A patch of hydrophobic side chains bordered by arginines poses a double chemical problem: a binder must cover the nonpolar surface while leaving the charged groups with water or hydrogen-bond partners. Such a patch, formed from helix, strands and loops of a bacterial BrnT family toxin, was the target for a ranked series of nanobody mutants. The structures and binding effects described here, however plausible, were computed rather than measured.

Target sequence: MARARFEWDSKKDEGNPEKHGVSFARAQFAFADPHRVIAEDIQHSSDERRHYCFGWVDGGILTVRFTFRNDVIRIFGAGYWRKGRRIYERENKIHRRASRRPQGYS

Starting nanobody: EVQLLESGGGEVQPGGSLRLSCAASRFTVSDSLMGWYRQAPGKQREWVSTITSGGDTVYAESVKGRFTISRDNAKNTLYLQMSSLRAEDTAVYYCAKFDLGYPGGRFRFTFYWGQGTLVTVKP

Co-folded model of the target and the binder:
């Protein structure tokens, strides 16, 4: 049974908090959102399959870019992007107005 | 298969403290992405806190500074230390394990849930 193990390139991670407001260590938490959405990046999956995970992290819907191999999730990008938020809300049938928090605010 | 058993719930006065435990079987807590969730009557289940295999933790805003997630790897047990409890913390608390499978080249993400333990904070 595969376990949720994560890895990333430390050099790519070093710049991510400054540029996008989140570390890859924090991006792991998107996968713990039971309402997370996984999608394949068909346009960029030429030699290795690339995926997005959309999930709540730190008060917003985070888009996490990852690959999966050898039973490990490899994170190579993360950010709070509007398109990822829209996909998450659509797939979870969430009315847009109040979805800044995990569902547990209700 | 995977088993999660919560305990430590009970009745407590406002401002009080409780420690919840989640004994795990058939998997290793320290190798897993795990968390605590809660469900109050008439509400949806809400996220409380998560711990990664590397030991990083995150908390819902409503519990930051009052709750601490931790684990004891020797006992294979996850904990939630709750303090400064309020009436709105009344809920059934669930331990959860996230699991990843890849059958047939498709991701299968599964949460395993315990049975829950009731925490009641008296008005």
């Amino acid at each position: 049974m595969a376990r949720a193990r994560f890895e990333w390139d430390s050099k790519k991670d070093e710049g991510n908090p400054e540029k996008h407001g989140v570390s890859f260590a924090r991006a792991q938490f998107a996968f713990a959102d039971p309402h997370r959405v996984i999608a394949e990046d068909i346009q960029h999956s030429s030699d290795e399959r690339r995926h997005y995970c959309f999930g709540w992290v730190d008060g917003g819907i985070l888009t996490v870019r990852f690959t999966f191999r050898n039973d490990v999730i490899r994170i190579f990008g993360a950010g709070y992007w509007r398109k990822g938020r829209r996909i998450y809300e659509r797939e979870n049938k969430i009315h847009r107005r109040a979805s800044r928090r995990p569902q547990g605010y209700s | 298969e995977v088993q999660l058993l919560e305990s430590g719930g009970g009745e407590v006065q406002p401002g009080g403290s409780l420690r919840l435990s989640c004994a795990a079987s058939r998997f290793t807590v320290s190798d897993s992405l795990m968390g605590w969730y809660r469900q109050a009557p008439g509400k949806q289940r809400e996220w409380v806190s998560t711990i990664t295999s590397g030991g990083d933790t995150v908390y819902a805003e409503s519990v930051k500074g009052r709750f601490t997630i931790s684990r004891d790897n020797a006992k294979n047990t996850l904990y939630l230390q709750m303090s400064s409890l309020r009436a709105e913390d009344t809920a059934v608390y669930y331990c959860a394990k996230f699991d990843l499978g890849y059958p047939g080249g498709r991701f299968r993400f599964t949460f395993y849930w315990g049975q829950g333990t009731l925490v009641t904070v008296k008005p």

Residues were numbered sequentially along each chain, not by an antibody scheme. Each mutant was built from, and compared with, the best nanobody so far, called the incumbent.

Relative to the starting design, F107L in CDR3 gave a roughly equivalent predicted binder and was not kept. Leucine lay against the same target residues as phenylalanine had: I38, H51, F66 and F68. This suggested that the patch did not require an aromatic partner.

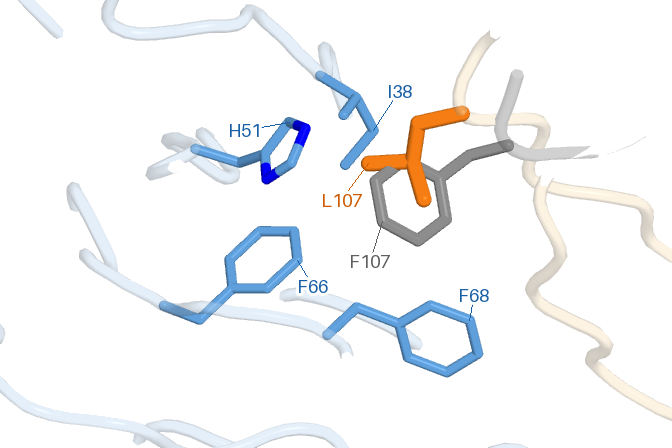
F107L beside target I38, H51, F66 and F68, with the old side chain gray, the new one orange and target residues blue. Here and below, any dashes link polar atoms that lie close in one sampled model; the description keeps to bonds found in a majority of the models.

V58A in CDR2 raised predicted affinity greatly, and this mutant became the incumbent. Valine had touched R26 and F29 on the target helix, whereas alanine touched only F29. Among the contacts gained elsewhere was a hydrogen bond from binder D56 to target Q28. The smaller side chain may have let CDR2 settle more comfortably against the helix.

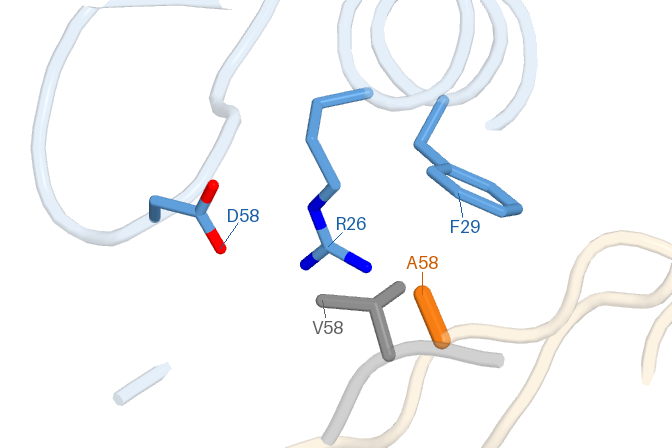
V58A with target R26, F29 and D58.

F111N in CDR3 made the modelled interaction stronger and was carried forward. Phenylalanine had simply rested against target P34 and R36. Asparagine kept the P34 contact while hydrogen bonding to the P34 backbone and to R36, so an amide appeared to suit this loop's polar groups better than a hydrocarbon ring did.

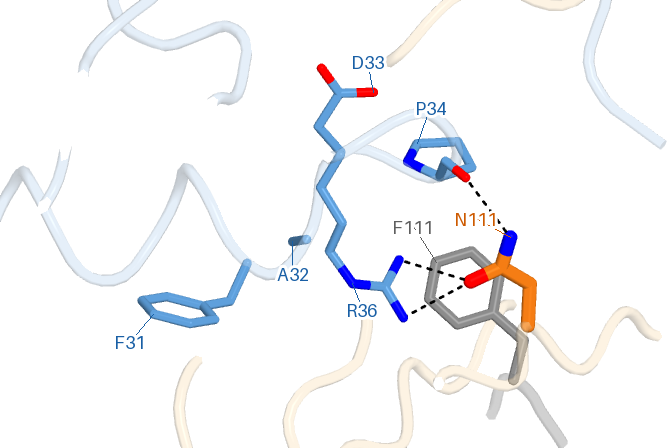
F111N with target F31, A32, D33, P34 and R36.

L100V in CDR3 made predicted binding little different, and the incumbent stood. Leucine had met target F31 and I73; valine kept I73 and exchanged F31 for A4 and F68. One set of nonpolar contacts apparently substituted for another.

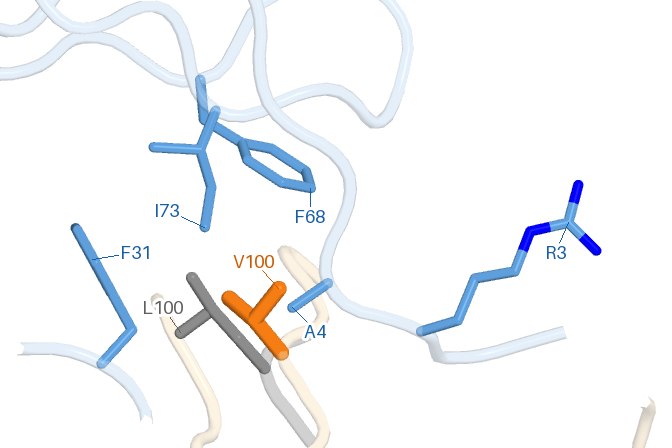
L100V with target A4, F31, F68 and I73.

When G54W was introduced into CDR2, the computed verdict was impaired binding. Glycine had made no consistent contact, whereas tryptophan lay against target F6 and hydrogen bonded to its backbone. These added contacts did not explain the decline, and glycine stayed.

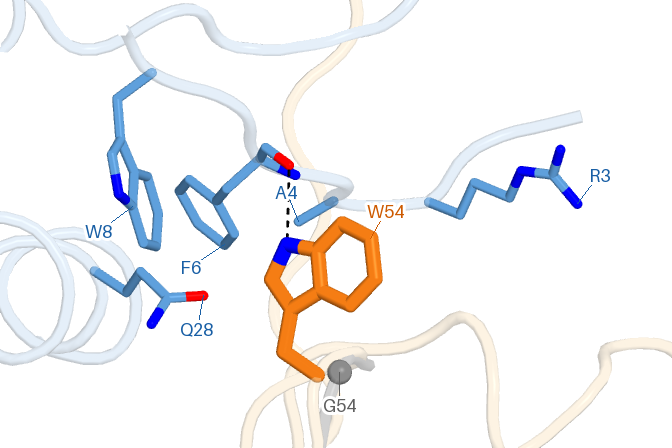
G54W with target R3, A4, F6, W8 and Q28.

Against the incumbent, the CDR1 mutant L33W lost on predicted affinity. Leucine had fitted against target F31 and A32. Tryptophan instead reached A4, F6, Q28 and F29, the nanobody shifted, and binder F98 lost target A32 and P34. The indole was probably too bulky for the original arrangement.

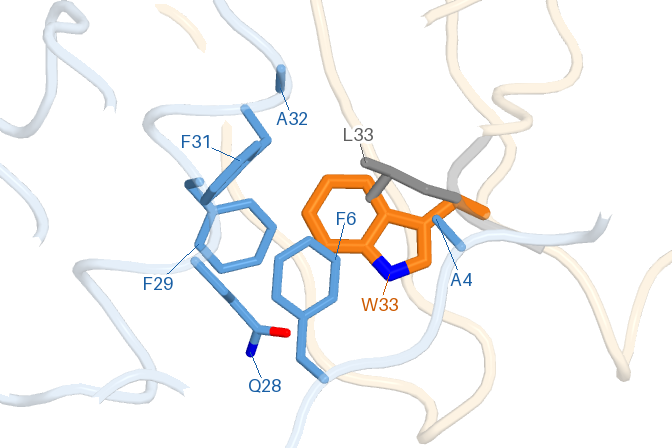
L33W with target A4, F6, Q28, F29, F31 and A32.

Together, A58Y in CDR2 and D99G in CDR3 made the nanobody a far poorer predicted binder. Binder A58 had touched target F29, and the backbone of D99 had hydrogen bonded to target R36. The mutant could not be placed reliably on the target, so its contacts were unknown. Crowding by tyrosine or loop flexibility from glycine was conceivable, but neither change could be singled out.

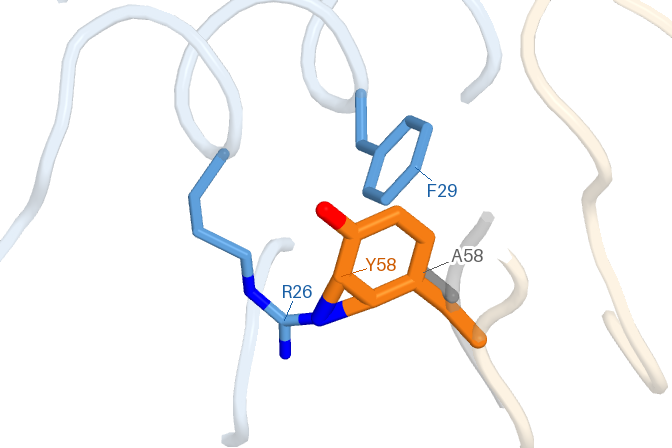
A58Y with target R26 and F29.

T52S in CDR2 lowered the expected affinity. Serine preserved threonine's contacts with target Q28 and F29 and even added a hydrogen bond to Q28. The contacts thus offered no clear explanation, although threonine's methyl group may have improved the fit or steadied the loop.

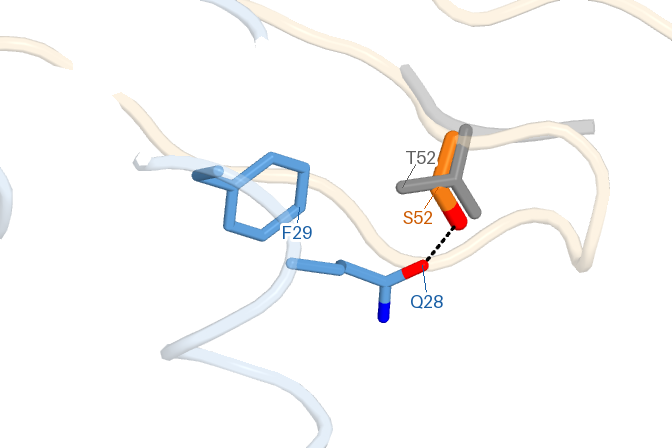
T52S with target Q28 and F29.

Combining F107L and T110F in CDR3 strengthened the predicted interaction, and both changes joined the incumbent. L107 retained target I38, H51, F66 and F68. Where T110 had only grazed target R36, F110 hydrogen bonded to it through its own backbone, and binder F98 also gained contact with R36. The earlier tie for F107L pointed toward T110F, but that tie came in a different background and T110F was never tested alone.

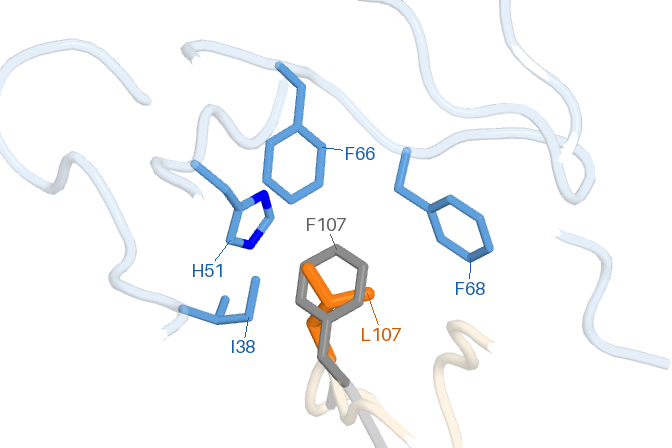
F107L with target I38, H51, F66 and F68.

L107G made modelled binding weaker. Glycine kept none of leucine's contacts with target I38, H51, F66 and F68, and binder F109 lost target R36. Since phenylalanine and leucine had served about equally, this position seemed to need a sizeable hydrophobic side chain, whether aromatic or aliphatic.

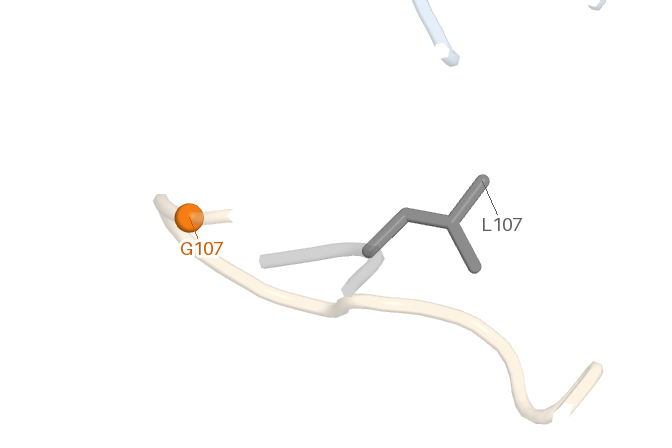
L107G, with the old binder laid onto the new pose and no target residue near enough to be drawn.

With D99W in CDR3, the prediction was impaired binding. Tryptophan touched target A2, but the backbone hydrogen bonds from binder positions 99 and 110 to target R36 both disappeared. Aspartate may have supported a loop shape that presented those backbone groups to the arginine.

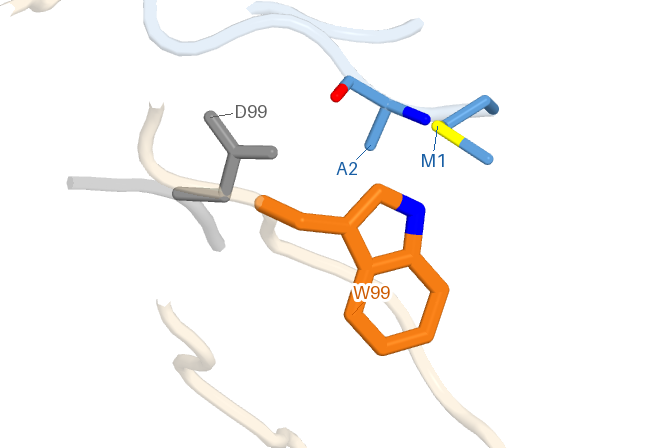
D99W with target M1 and A2.

The CDR3 mutant F98L lost to the incumbent on computed affinity. Phenylalanine had spanned target A32, P34 and R36, whereas leucine reached only F31, and neighboring binder D99 lost its bond to target R36. Here, unlike at position 107, leucine seemed unable to stand in for the broad, flat ring.

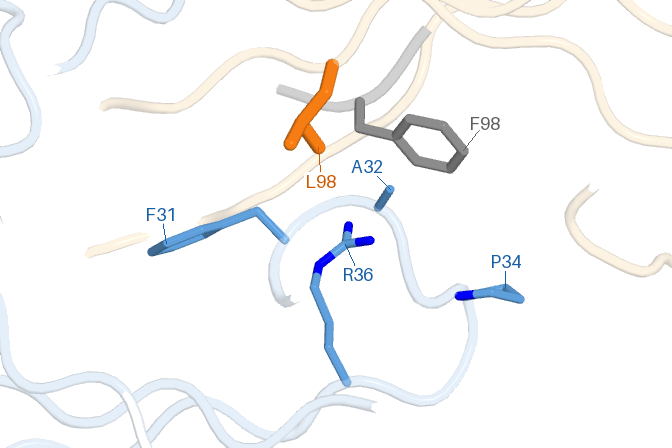
F98L with target F31, A32, P34 and R36.

F110W in CDR3 yielded a predicted binder about equivalent to the incumbent, so phenylalanine remained. Tryptophan preserved the backbone hydrogen bond to target R36 and added contact with target M1. Either aromatic residue apparently supported that bond, and touching the target's terminus brought no evident benefit.

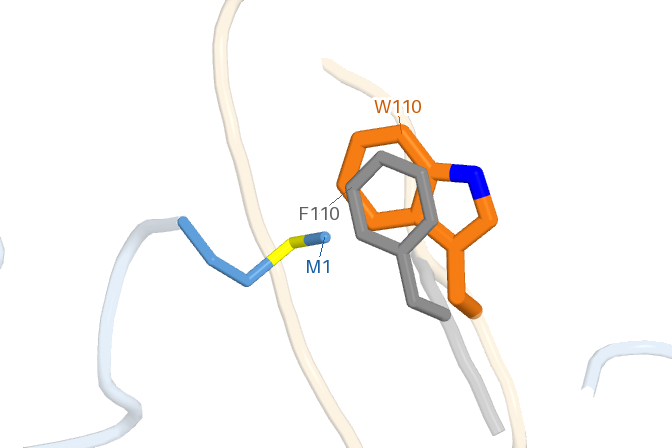
F110W with target M1.

Pairing L33V in CDR1 with T52S in CDR2 lowered predicted affinity sharply. Valine kept target F6 and gained Q28 but gave up A4, F31 and A32, while serine kept F29 and lost Q28. Binder F98 also parted from target P34 and R36. T52S had already been unfavorable alone, and shortening L33 may have compounded the loss, though their shares could not be separated.

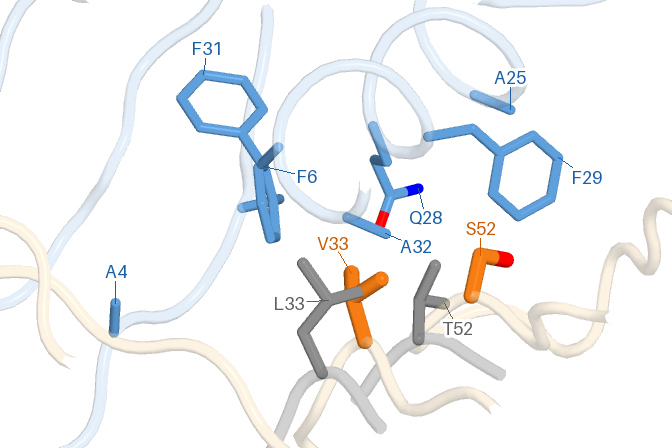
L33V and T52S with target A4, F6, Q28, F29, F31 and A32.

N111L in CDR3 made computed binding far weaker. Leucine, close to asparagine in size but nonpolar, lost the hydrogen bonds to the target's P34 backbone and R36 and merely brushed the arginine. Binder F98 lost both of those target residues too. The comparison implied that the amide's chemistry mattered more than its size.

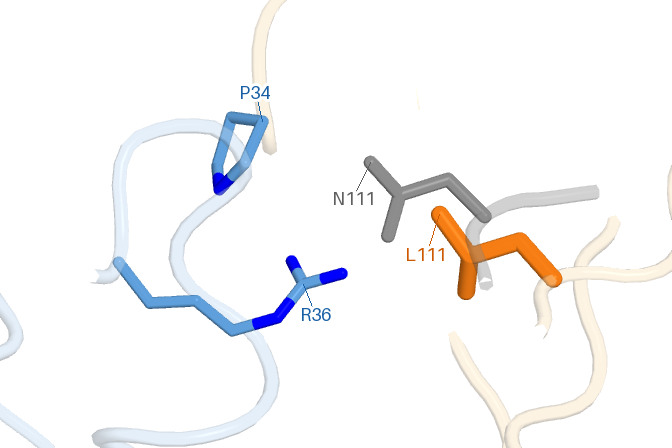
N111L with target P34 and R36.

When N111Y was introduced, the modelled verdict was impairment. Tyrosine lay against target R36 and hydrogen bonded to it and to the A32 backbone, but gave up asparagine's hold on P34. Its hydrogen bonds may have explained why it suffered less than leucine, while its length probably fitted the loop less well than asparagine's.

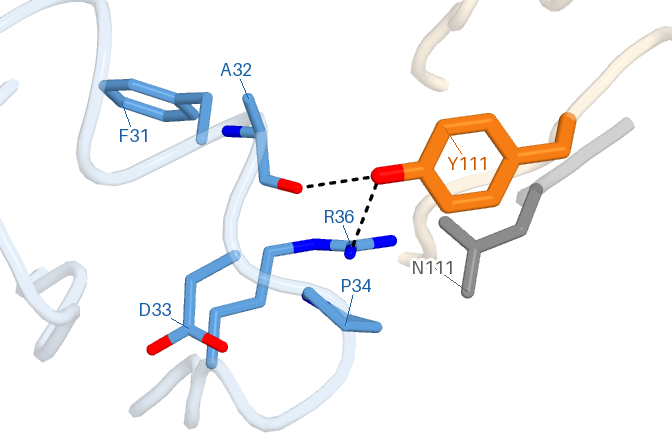
N111Y with target F31, A32, D33, P34 and R36.

Against the incumbent, the CDR3 mutant F109G won on predicted affinity and was kept. Phenylalanine had contacted target F31, R36 and I38, whereas glycine only skimmed R36 and I38. Lost contacts could not by themselves explain a gain. Removing the ring may have relieved crowding or freed the loop, since binder L100 in this model reached target F31, I38, F66, F68 and I73.

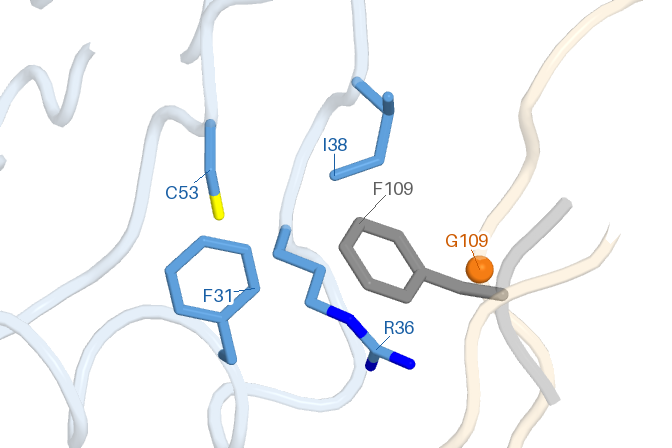
F109G with target F31, R36, I38 and C53.

The best design overall carried V58A, F107L, F109G, T110F and F111N. It ranked far above the start in predicted binding, and its interface was modelled with confidence.

Final nanobody: EVQLLESGGGEVQPGGSLRLSCAASRFTVSDSLMGWYRQAPGKQREWVSTITSGGDTAYAESVKGRFTISRDNAKNTLYLQMSSLRAEDTAVYYCAKFDLGYPGGRLRGFNYWGQGTLVTVKP

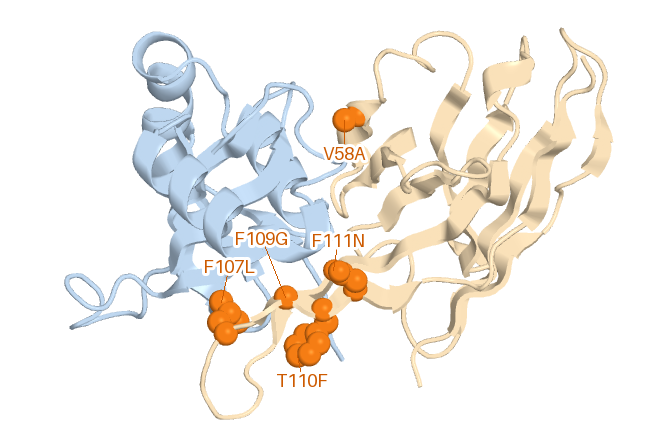
The whole final complex, with the target pale blue, the binder pale orange and the side chains that differ from the start as orange spheres.

The predictions favored a binder that covered the target's nonpolar strand residues, I38, F66, F68 and I73, with hydrophobic side chains: leucine or valine at binder position 100 and leucine or phenylalanine at 107, with glycine preferred to phenylalanine at nearby 109. Along the target helix they favored closely sized residues, namely binder L33 against F31 and A32, binder T52 against Q28 and F29, and a small alanine at 58 beside F29.

At the target's P34 and R36 loop, the preferred binder combined the ring of F98, the amide of N111 and backbone hydrogen bonds from D99 and an aromatic residue at 110. The predictions argued against tryptophan at binder positions 33, 54 and 99, serine at 52, leucine at 98, glycine at 107, and nonpolar or bulky residues at 111. Added contacts alone were a poor guide; the favored side chains appeared to be those whose size and polarity matched their own part of the site.